# Designing a minibinder against RadC

Our target is the DNA repair protein RadC from Bacteroidota, or possibly one domain of it.

Here is the target sequence: METQVKLTAKVPQIQLRYRPKIKAADRVAINGSKEANDIFRANWNEDTINLQEQFKILLLDAGSRVIGIVQISSGGTTCTVADPRLIFAAALKAGAKKIILAHNHPSGSLLPSADDKRLTEKLVHGGRLLEIEVIDHLILAWDGHYSFCENGLM

And here is the minibinder we start from: GPTPAERAANERVIRDLRYLIALFLPSLEVVDIEIDGDQVTVVLKPAPGVTVSPDELAFQLDVATLIVQRLMRKRRRRLQ

The two are predicted to dock like this:
Amino acid sequence: METQVKLTAKVPQIQLRYRPKIKAADRVAINGSKEANDIFRANWNEDTINLQEQFKILLLDAGSRVIGIVQISSGGTTCTVADPRLIFAAALKAGAKKIILAHNHPSGSLLPSADDKRLTEKLVHGGRLLEIEVIDHLILAWDGHYSFCENGLM
Amino acid sequence: GPTPAERAANERVIRDLRYLIALFLPSLEVVDIEIDGDQVTVVLKPAPGVTVSPDELAFQLDVATLIVQRLMRKRRRRLQ
């Protein structure tokens, strides 16, 4: 490395599920887990929510308004690996100040696994250092959701 | 030479960068970090015994770049 951080590698493309561009003042504001769930659900494939685990994040500005939604991973019928490198790359590139995590349990269970808890702790810790606040983690099932924040896990 | 405040800020960047690389990019090893004013040089290599494809290495270096850029912005605000 010379005089600046000279890391010239391509990053994976970030897929944002976003309707037509909206001015910052017109972005959707999130005031709680219900609104976050509504947005995730509107952008979750209802045909696969019972078949495959998917992991997505909402990217938020400092006012908790939605910048976009990003799919981080899609697993088979067992478990989904969420890559913290992809999560923070997306958040940093978008200029997000906050993120909300979500993944679905095809089984219908709303209970977080030990792996879900460990990942969340890792992301909160890294986010603190990067000034990107992880404000909640939602688990989605067919007709319900679980919020880490509402249940004292964050 | 750097002021006491600049030295303290540089030490925080170095500490945080080593921590974040160890946590998220364990296939990379930090060889050296040098901060000169607003510029930082980070020397990285694959961890011992780790084989990393060129595409995976490129991705990891891009993530490292984003991390460094955020930490240096944080440093700049602390020094204002």
């Amino acid at each position: 490395m010379e005089t600046q951080v000279k890391l010239t590698a391509k990053v994976p493309q970030i897929q944002l599920r976003y309707r037509p561009k909206i001015k910052a003042a017109d972005r959707v504001a999130i005031n709680g887990s219900k609104e976050a769930n509504d947005i995730f659900r509107a952008n979750w494939n209802e045909d696969t929510i019972n078949l495959q685990e998917q992991f997505k994040i909402l990217l938020l500005d400092a006012g908790s308004r939605v910048i976009g939604i990003v799919q981080i991973s899609s697993g088979g019928t067992t478990c989904t690996v969420a890559d913290p490198r992809l999560i923070f790359a997306a958040a940093l590139k978008a200029g997000a100040k906050k993120i909300i995590l979500a993944h679905n349990h095809p089984s219908g269970s709303l209970l977080p696994s030990a792996d879900d808890k460990r990942l969340t702790e890792k992301l909160v810790h890294g986010g603190r250092l990067l000034e990107i606040e992880v404000i909640d983690h939602l688990i989605l099932a067919w007709d319900g959701h679980y919020s880490f924040c509402e249940n004292g896990l964050m | 030479g750097p002021t006491p405040a600049e030295r303290a800020a540089n030490e925080r960047v170095i500490r945080d960068l080593r921590y974040l690389i160890a946590l998220f990019l364990p296939s990379l090893e930090v060889v050296d970090i040098e901060i000169d004013g607003d510029q930082v040089t980070v020397v990285l290599k694959p961890a011992p015994g780790v084989t990393v494809s060129p595409d995976e290495l490129a991705f990891q270096l891009d993530v490292a770049t984003l991390i460094v850029q955020r930490l240096m912005r944080k440093r700049r605000r602390r020094l204002q």

Every structure and outcome I describe is a computed prediction, plausible but never measured.

## The second helix's far end and a binder loop

Let's begin with R to I at position 70. In the binder's second helix, R70 rests against target L92 and L130, hydrogen bonds to the L130 backbone, and sits near the like charge of target K97. With this substitution, affinity is expected to decrease. The variant has no reliable placement on the target, so I can only suggest that losing the hydrogen bond matters. We keep R70.

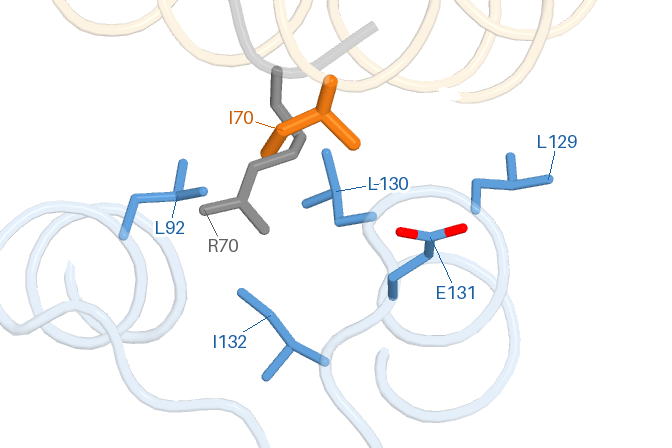
R to I at position 70, with the old side chain gray, the new one orange, and target L92, L129, L130, E131 and I132 blue. Dashes in these pictures mark polar contacts in a single prediction; the text goes by what most predictions agree on, which may be fewer bonds.

Next is V to A at position 50, a binder loop residue with no lasting target contact. This substitution is predicted to be neutral for binding. Alanine also stays clear of the target, and although binder K45 gains a salt bridge to target E2, that brings no evident benefit. V50 stays.

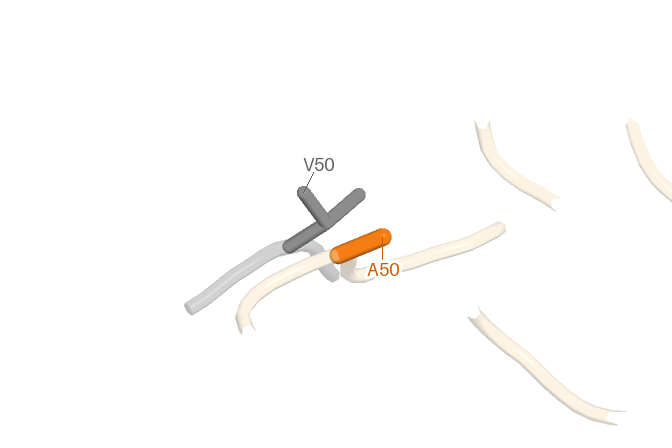
V to A at position 50, with no target residue near enough to draw.

Now take R to K at position 77, where the second helix makes a salt bridge with target E131. This variant is predicted to bind less strongly. Lysine keeps the charge but only grazes E131, which suggests that the bridge needs arginine's longer reach and broader charged tip. We keep R77.

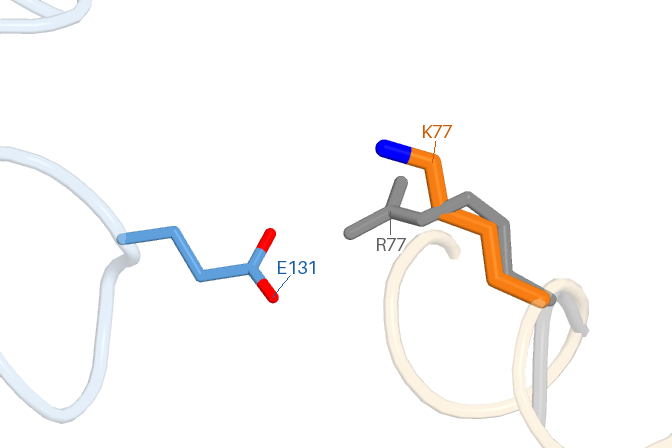
R to K at position 77 beside target E131, with the old binder laid onto the new pose.

Back at the arginine that meets target L92 and L130, we have R to F at position 70. With this change, predicted affinity falls. The ring lies against target L92, L130 and E131, but cannot hydrogen bond to the backbone, and binder I67 loses touch with target L130. Nonpolar contact alone seems a poor replacement, so the starting design stands.

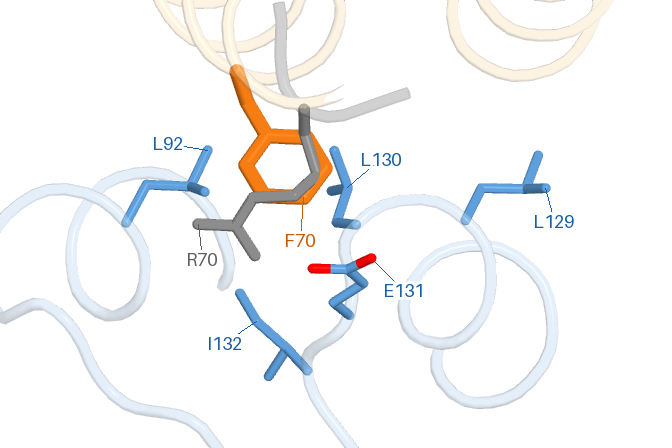
R to F at position 70, among target L92, L129, L130, E131 and I132.

What about R to E at position 73? This arginine, also in the second helix, has no stable contact with the target. The substitution is predicted to be strongly favorable for binding. Glutamate makes no stable contact either, so the contacts don't explain the gain. Perhaps a negative charge eases repulsion among binder R70, K74 and R77. This becomes the best design so far, and we carry E73 forward.

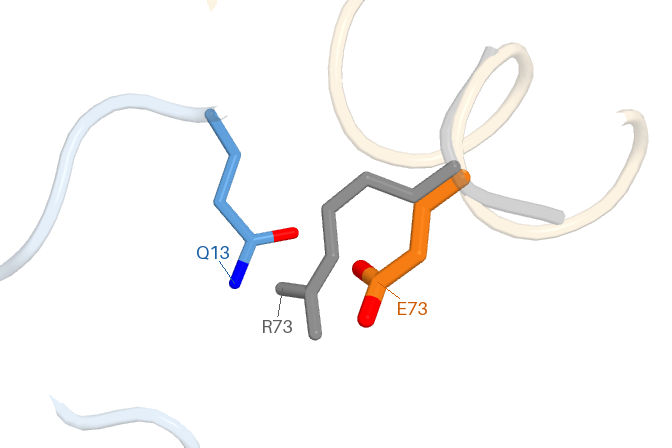
R to E at position 73 near target Q13, with the old binder laid onto the new pose.

## The binder's strands and the helix facing target L92 to E131

In the binder's second strand, consider K to S at position 45, where lysine just brushes target E2 and T3. This variant is expected to bind much less strongly than the best design so far. Serine brushes target T3 and Q4 instead. Such faint contacts hardly account for so large a loss, though the positive charge near E2 may matter. We keep K45.

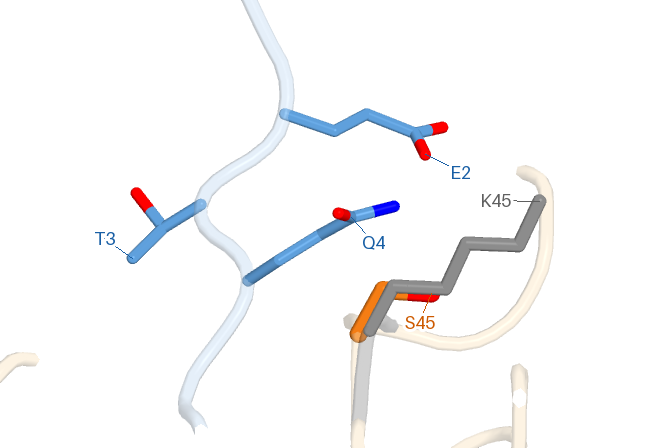
K to S at position 45, beside target E2, T3 and Q4.

Now comes R to Q at position 70, replacing the arginine that touches target L92 and bonds to the backbone of target L130. Here affinity is expected to stay put. Glutamine preserves the packing on both leucines and the hydrogen bond. Since neither isoleucine nor phenylalanine offers a side-chain donor, I infer that this bond matters more than the charge. With nothing gained, R70 stays.

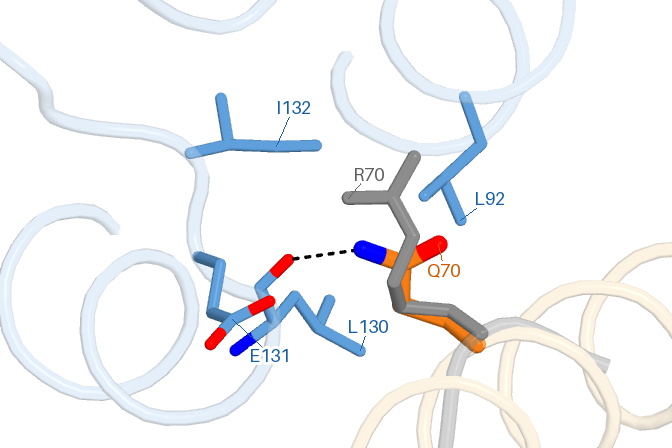
R to Q at position 70, with target L92, L130, E131 and I132.

One helical turn along is K to R at position 74. The lysine hydrogen bonds to the backbone of target L129 and leans on target E131. This substitution is predicted to be unfavorable for binding. Arginine makes the same contacts, but the binder shifts on the target, possibly to accommodate the bulkier tip. We retain K74.

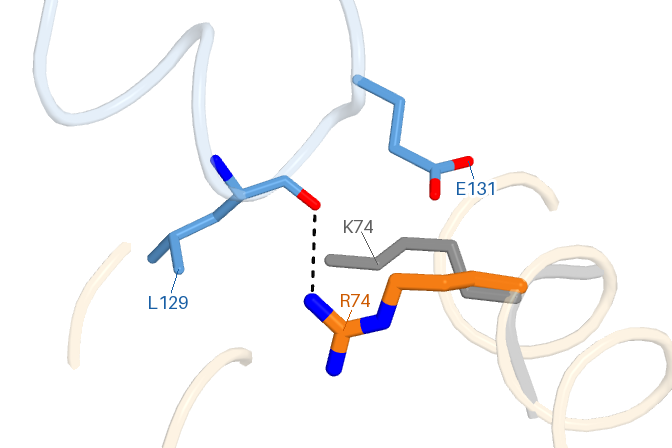
K to R at position 74 by target L129 and E131, with the old binder laid onto the new pose.

Over in the first strand, we have V to I at position 31, a residue with no regular target partner. The variant is predicted to bind about as strongly as the best design so far. Isoleucine finds no partner either, and its extra carbon appears to be tolerated. We don't carry it forward.

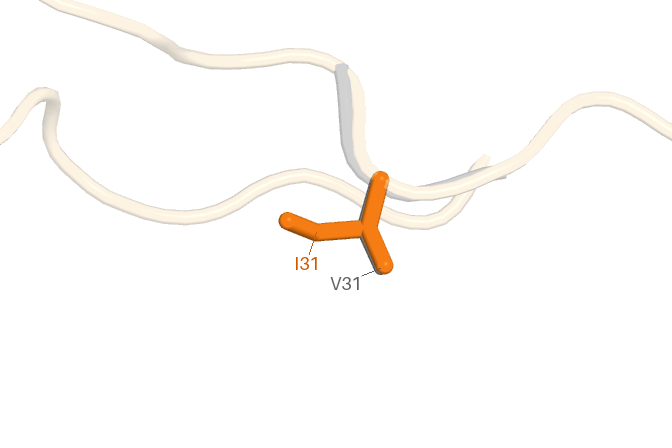
V to I at position 31, with the old binder laid onto the new pose and no target residue near enough to draw.

Then there is L to T at position 57, early in the second helix, where leucine has no persistent target contact. With threonine there, modelled affinity is about the same. It doesn't engage the target either, which is likely why the change matters so little. L57 remains.

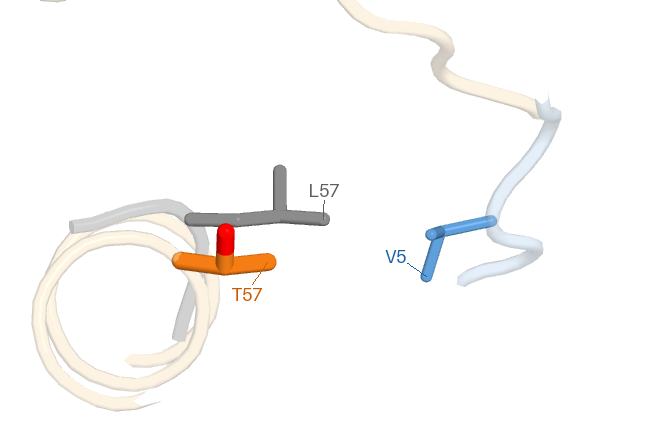
L to T at position 57, near target V5.

Midway along that helix, take L to F at position 66. The leucine nestles against A89 and K93 on a target helix. This substitution is predicted to be highly unfavorable for binding. No trustworthy bound arrangement emerges, so there are no new contacts to read. My guess is that the rigid ring is too large for the space. We keep L66.

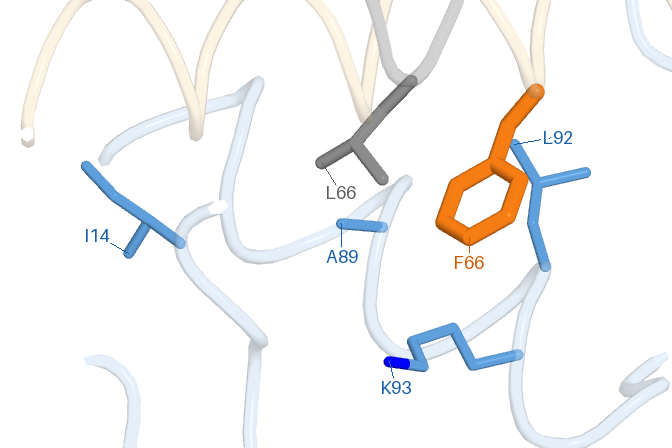
L to F at position 66, with target I14, A89, L92 and K93.

We return to the salt bridge with target E131 for R to G at position 77. This variant is expected to bind more weakly. Glycine has no side chain and makes no lasting target contact, and it may also loosen the helix. As with lysine, the lost bridge is the likely cost, and R77 stays.

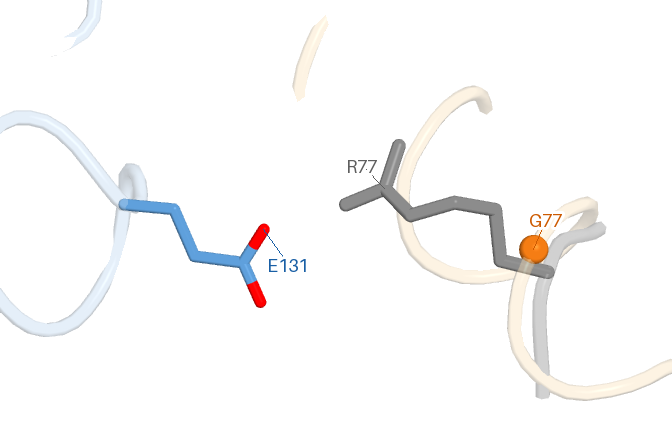
R to G at position 77, beside target E131.

In the second strand, consider Q to K at position 39, where glutamine has no consistent contact with the target. With this substitution, affinity is predicted to increase. Lysine has no consistent contact either, so the contacts leave the reason open. K39 joins E73 in the best design so far.

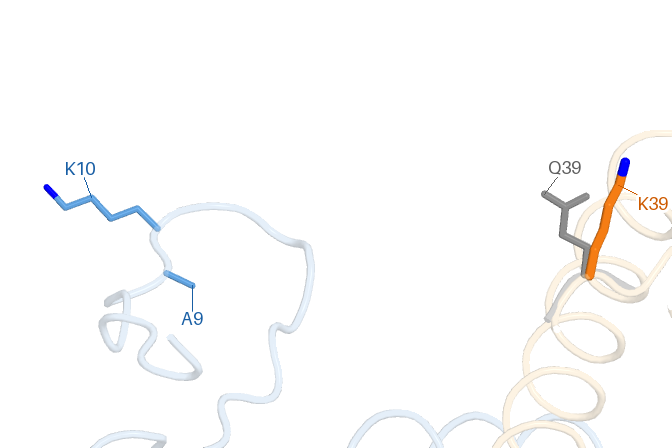
Q to K at position 39, near target A9 and K10.

## The target's R85 to K93 helix and the binder's supporting positions

Our next variant has F to I at position 59. From the binder's second helix, the phenylalanine presses against target R85 and L86. The substitution is predicted to be very unfavorable for binding. Isoleucine holds no steady contact with the target. It is hydrophobic too, but its short, branched shape apparently can't cover the surface that the ring does. We keep F59.

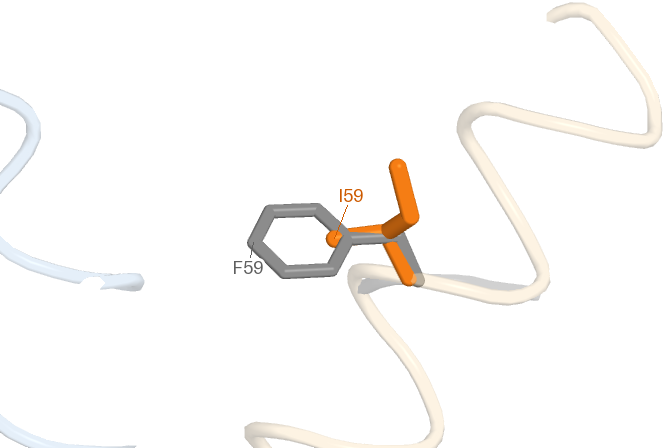
F to I at position 59, with the old binder laid onto the new pose and no target residue near enough to draw.

How about S to A at position 27, a binder loop residue without a stable target contact? This variant is predicted to bind far less strongly. Alanine stays off the target too, while binder Y19 gains contact with target H125, and binder Q60 with target R85. Those additions don't explain a loss. The serine hydroxyl may help shape the binder's loop, but that is conjecture. S27 stays.

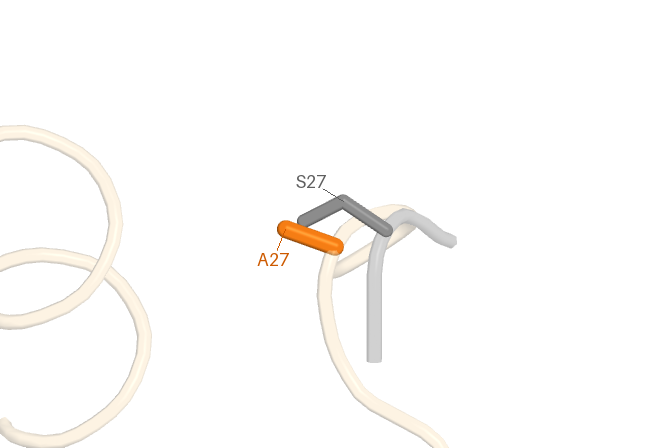
S to A at position 27, with the old binder laid onto the new pose and no target residue near enough to draw.

Back in the second helix is A to I at position 64, where alanine has no lasting target contact. With this change, affinity is expected to rise. Isoleucine has no lasting contact itself, but binder Q60, a turn away, now hydrogen bonds to target R85. The larger side chain may settle the helix in a way that brings Q60 into place. We add I64 to the best design so far.

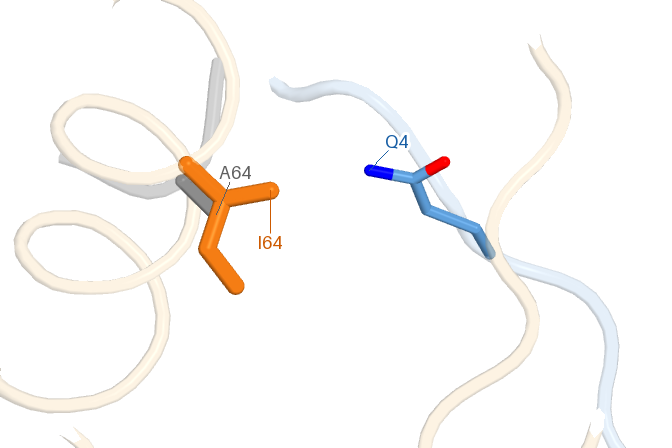
A to I at position 64 near target Q4, with the old binder laid onto the new pose.

Now consider F to R at position 59, whose ring at this point touches target V11, R85 and L86. This substitution is predicted to be strongly unfavorable for binding. Arginine finds no stable contact, the binder shifts, and the bond from binder Q60 to target R85 disappears. Repulsion from R85 may contribute, but the loss shared with isoleucine is the flat ring's packing. We retain F59.

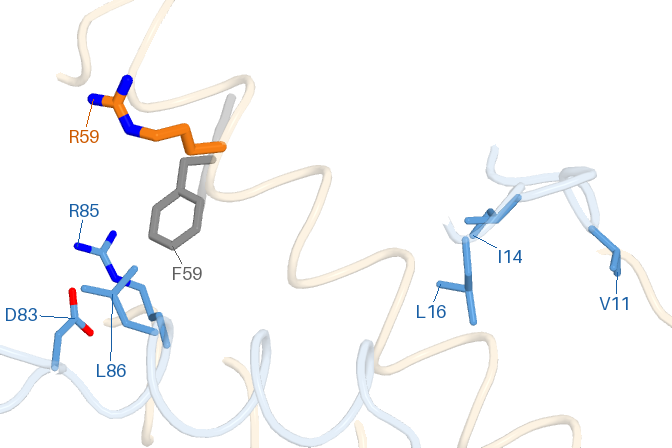
F to R at position 59, with target V11, I14, L16, D83, R85 and L86.

Then we have L to S at position 66, where leucine currently sits against target A89, L92 and K93. This variant is expected to bind less strongly. Serine reaches only L92. Elsewhere, binder K39 meets target T8, binder T41 meets target K6, and binder D62 forms a salt bridge with target K93, but these apparently don't compensate. Together with phenylalanine, this suggests a site suited to a medium-sized hydrophobic residue. L66 stays.

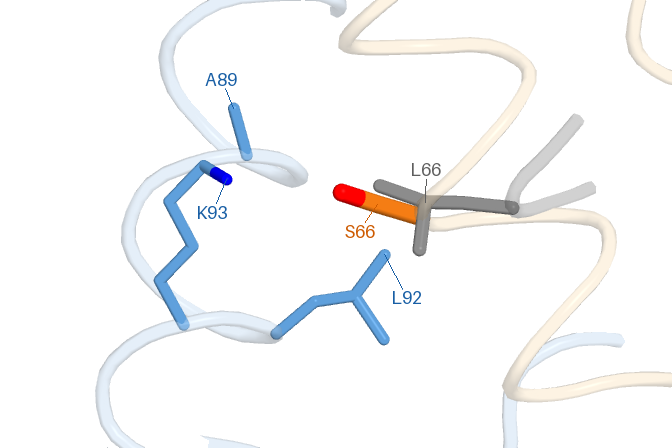
L to S at position 66, beside target A89, L92 and K93.

## The interface as a whole

The best design overall combines R to E at position 73, Q to K at position 39 and A to I at position 64. It is predicted to bind far more strongly than the start, and its interface is modelled with confidence.

Here is its sequence: GPTPAERAANERVIRDLRYLIALFLPSLEVVDIEIDGDKVTVVLKPAPGVTVSPDELAFQLDVITLIVQRLMEKRRRRLQ

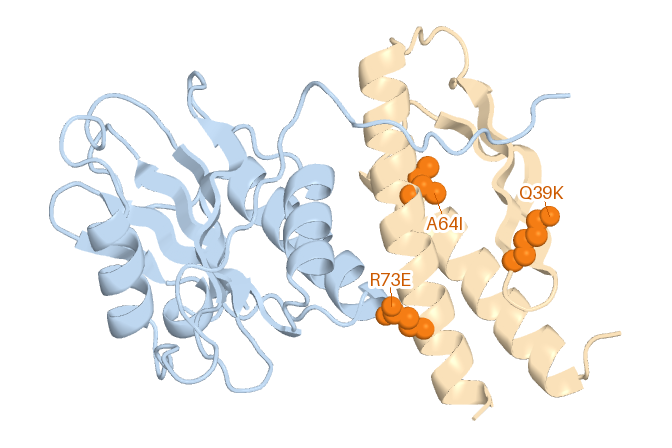
The whole final complex, with the target pale blue, the binder pale orange, and side chains that differ from the start as orange spheres.

So what does this target want? The predictions favor a largely hydrophobic face built from two helices. On the first, binder D16, Y19 and L20 gather around target L129, L23 meets target K122, and F24 covers target P84, F88, K122 and G126. Binder L25 and V63 rest on target R85, and binder I67 on target L130. None of these positions is varied here, so we have firmer evidence for an aromatic ring at binder position 59 and a leucine-sized side chain at 66.

Around that face, the predictions favor well-placed polar groups. Binder E56 and Q60 engage target R85. At the other end, they favor a hydrogen bond donor, arginine or glutamine, at position 70 for the target's L130 backbone, lysine at 74 for its L129 backbone, and arginine at 77 for its E131.

They argue against removing the ring at 59, enlarging or shrinking 66, making 70 nonpolar, putting arginine at 74, or shortening 77. And they ask us to look beyond the main contacts: binder E73, K39 and I64 all improve predicted binding, and S27 and K45 are worth keeping, although none of them has a firm hold on the target.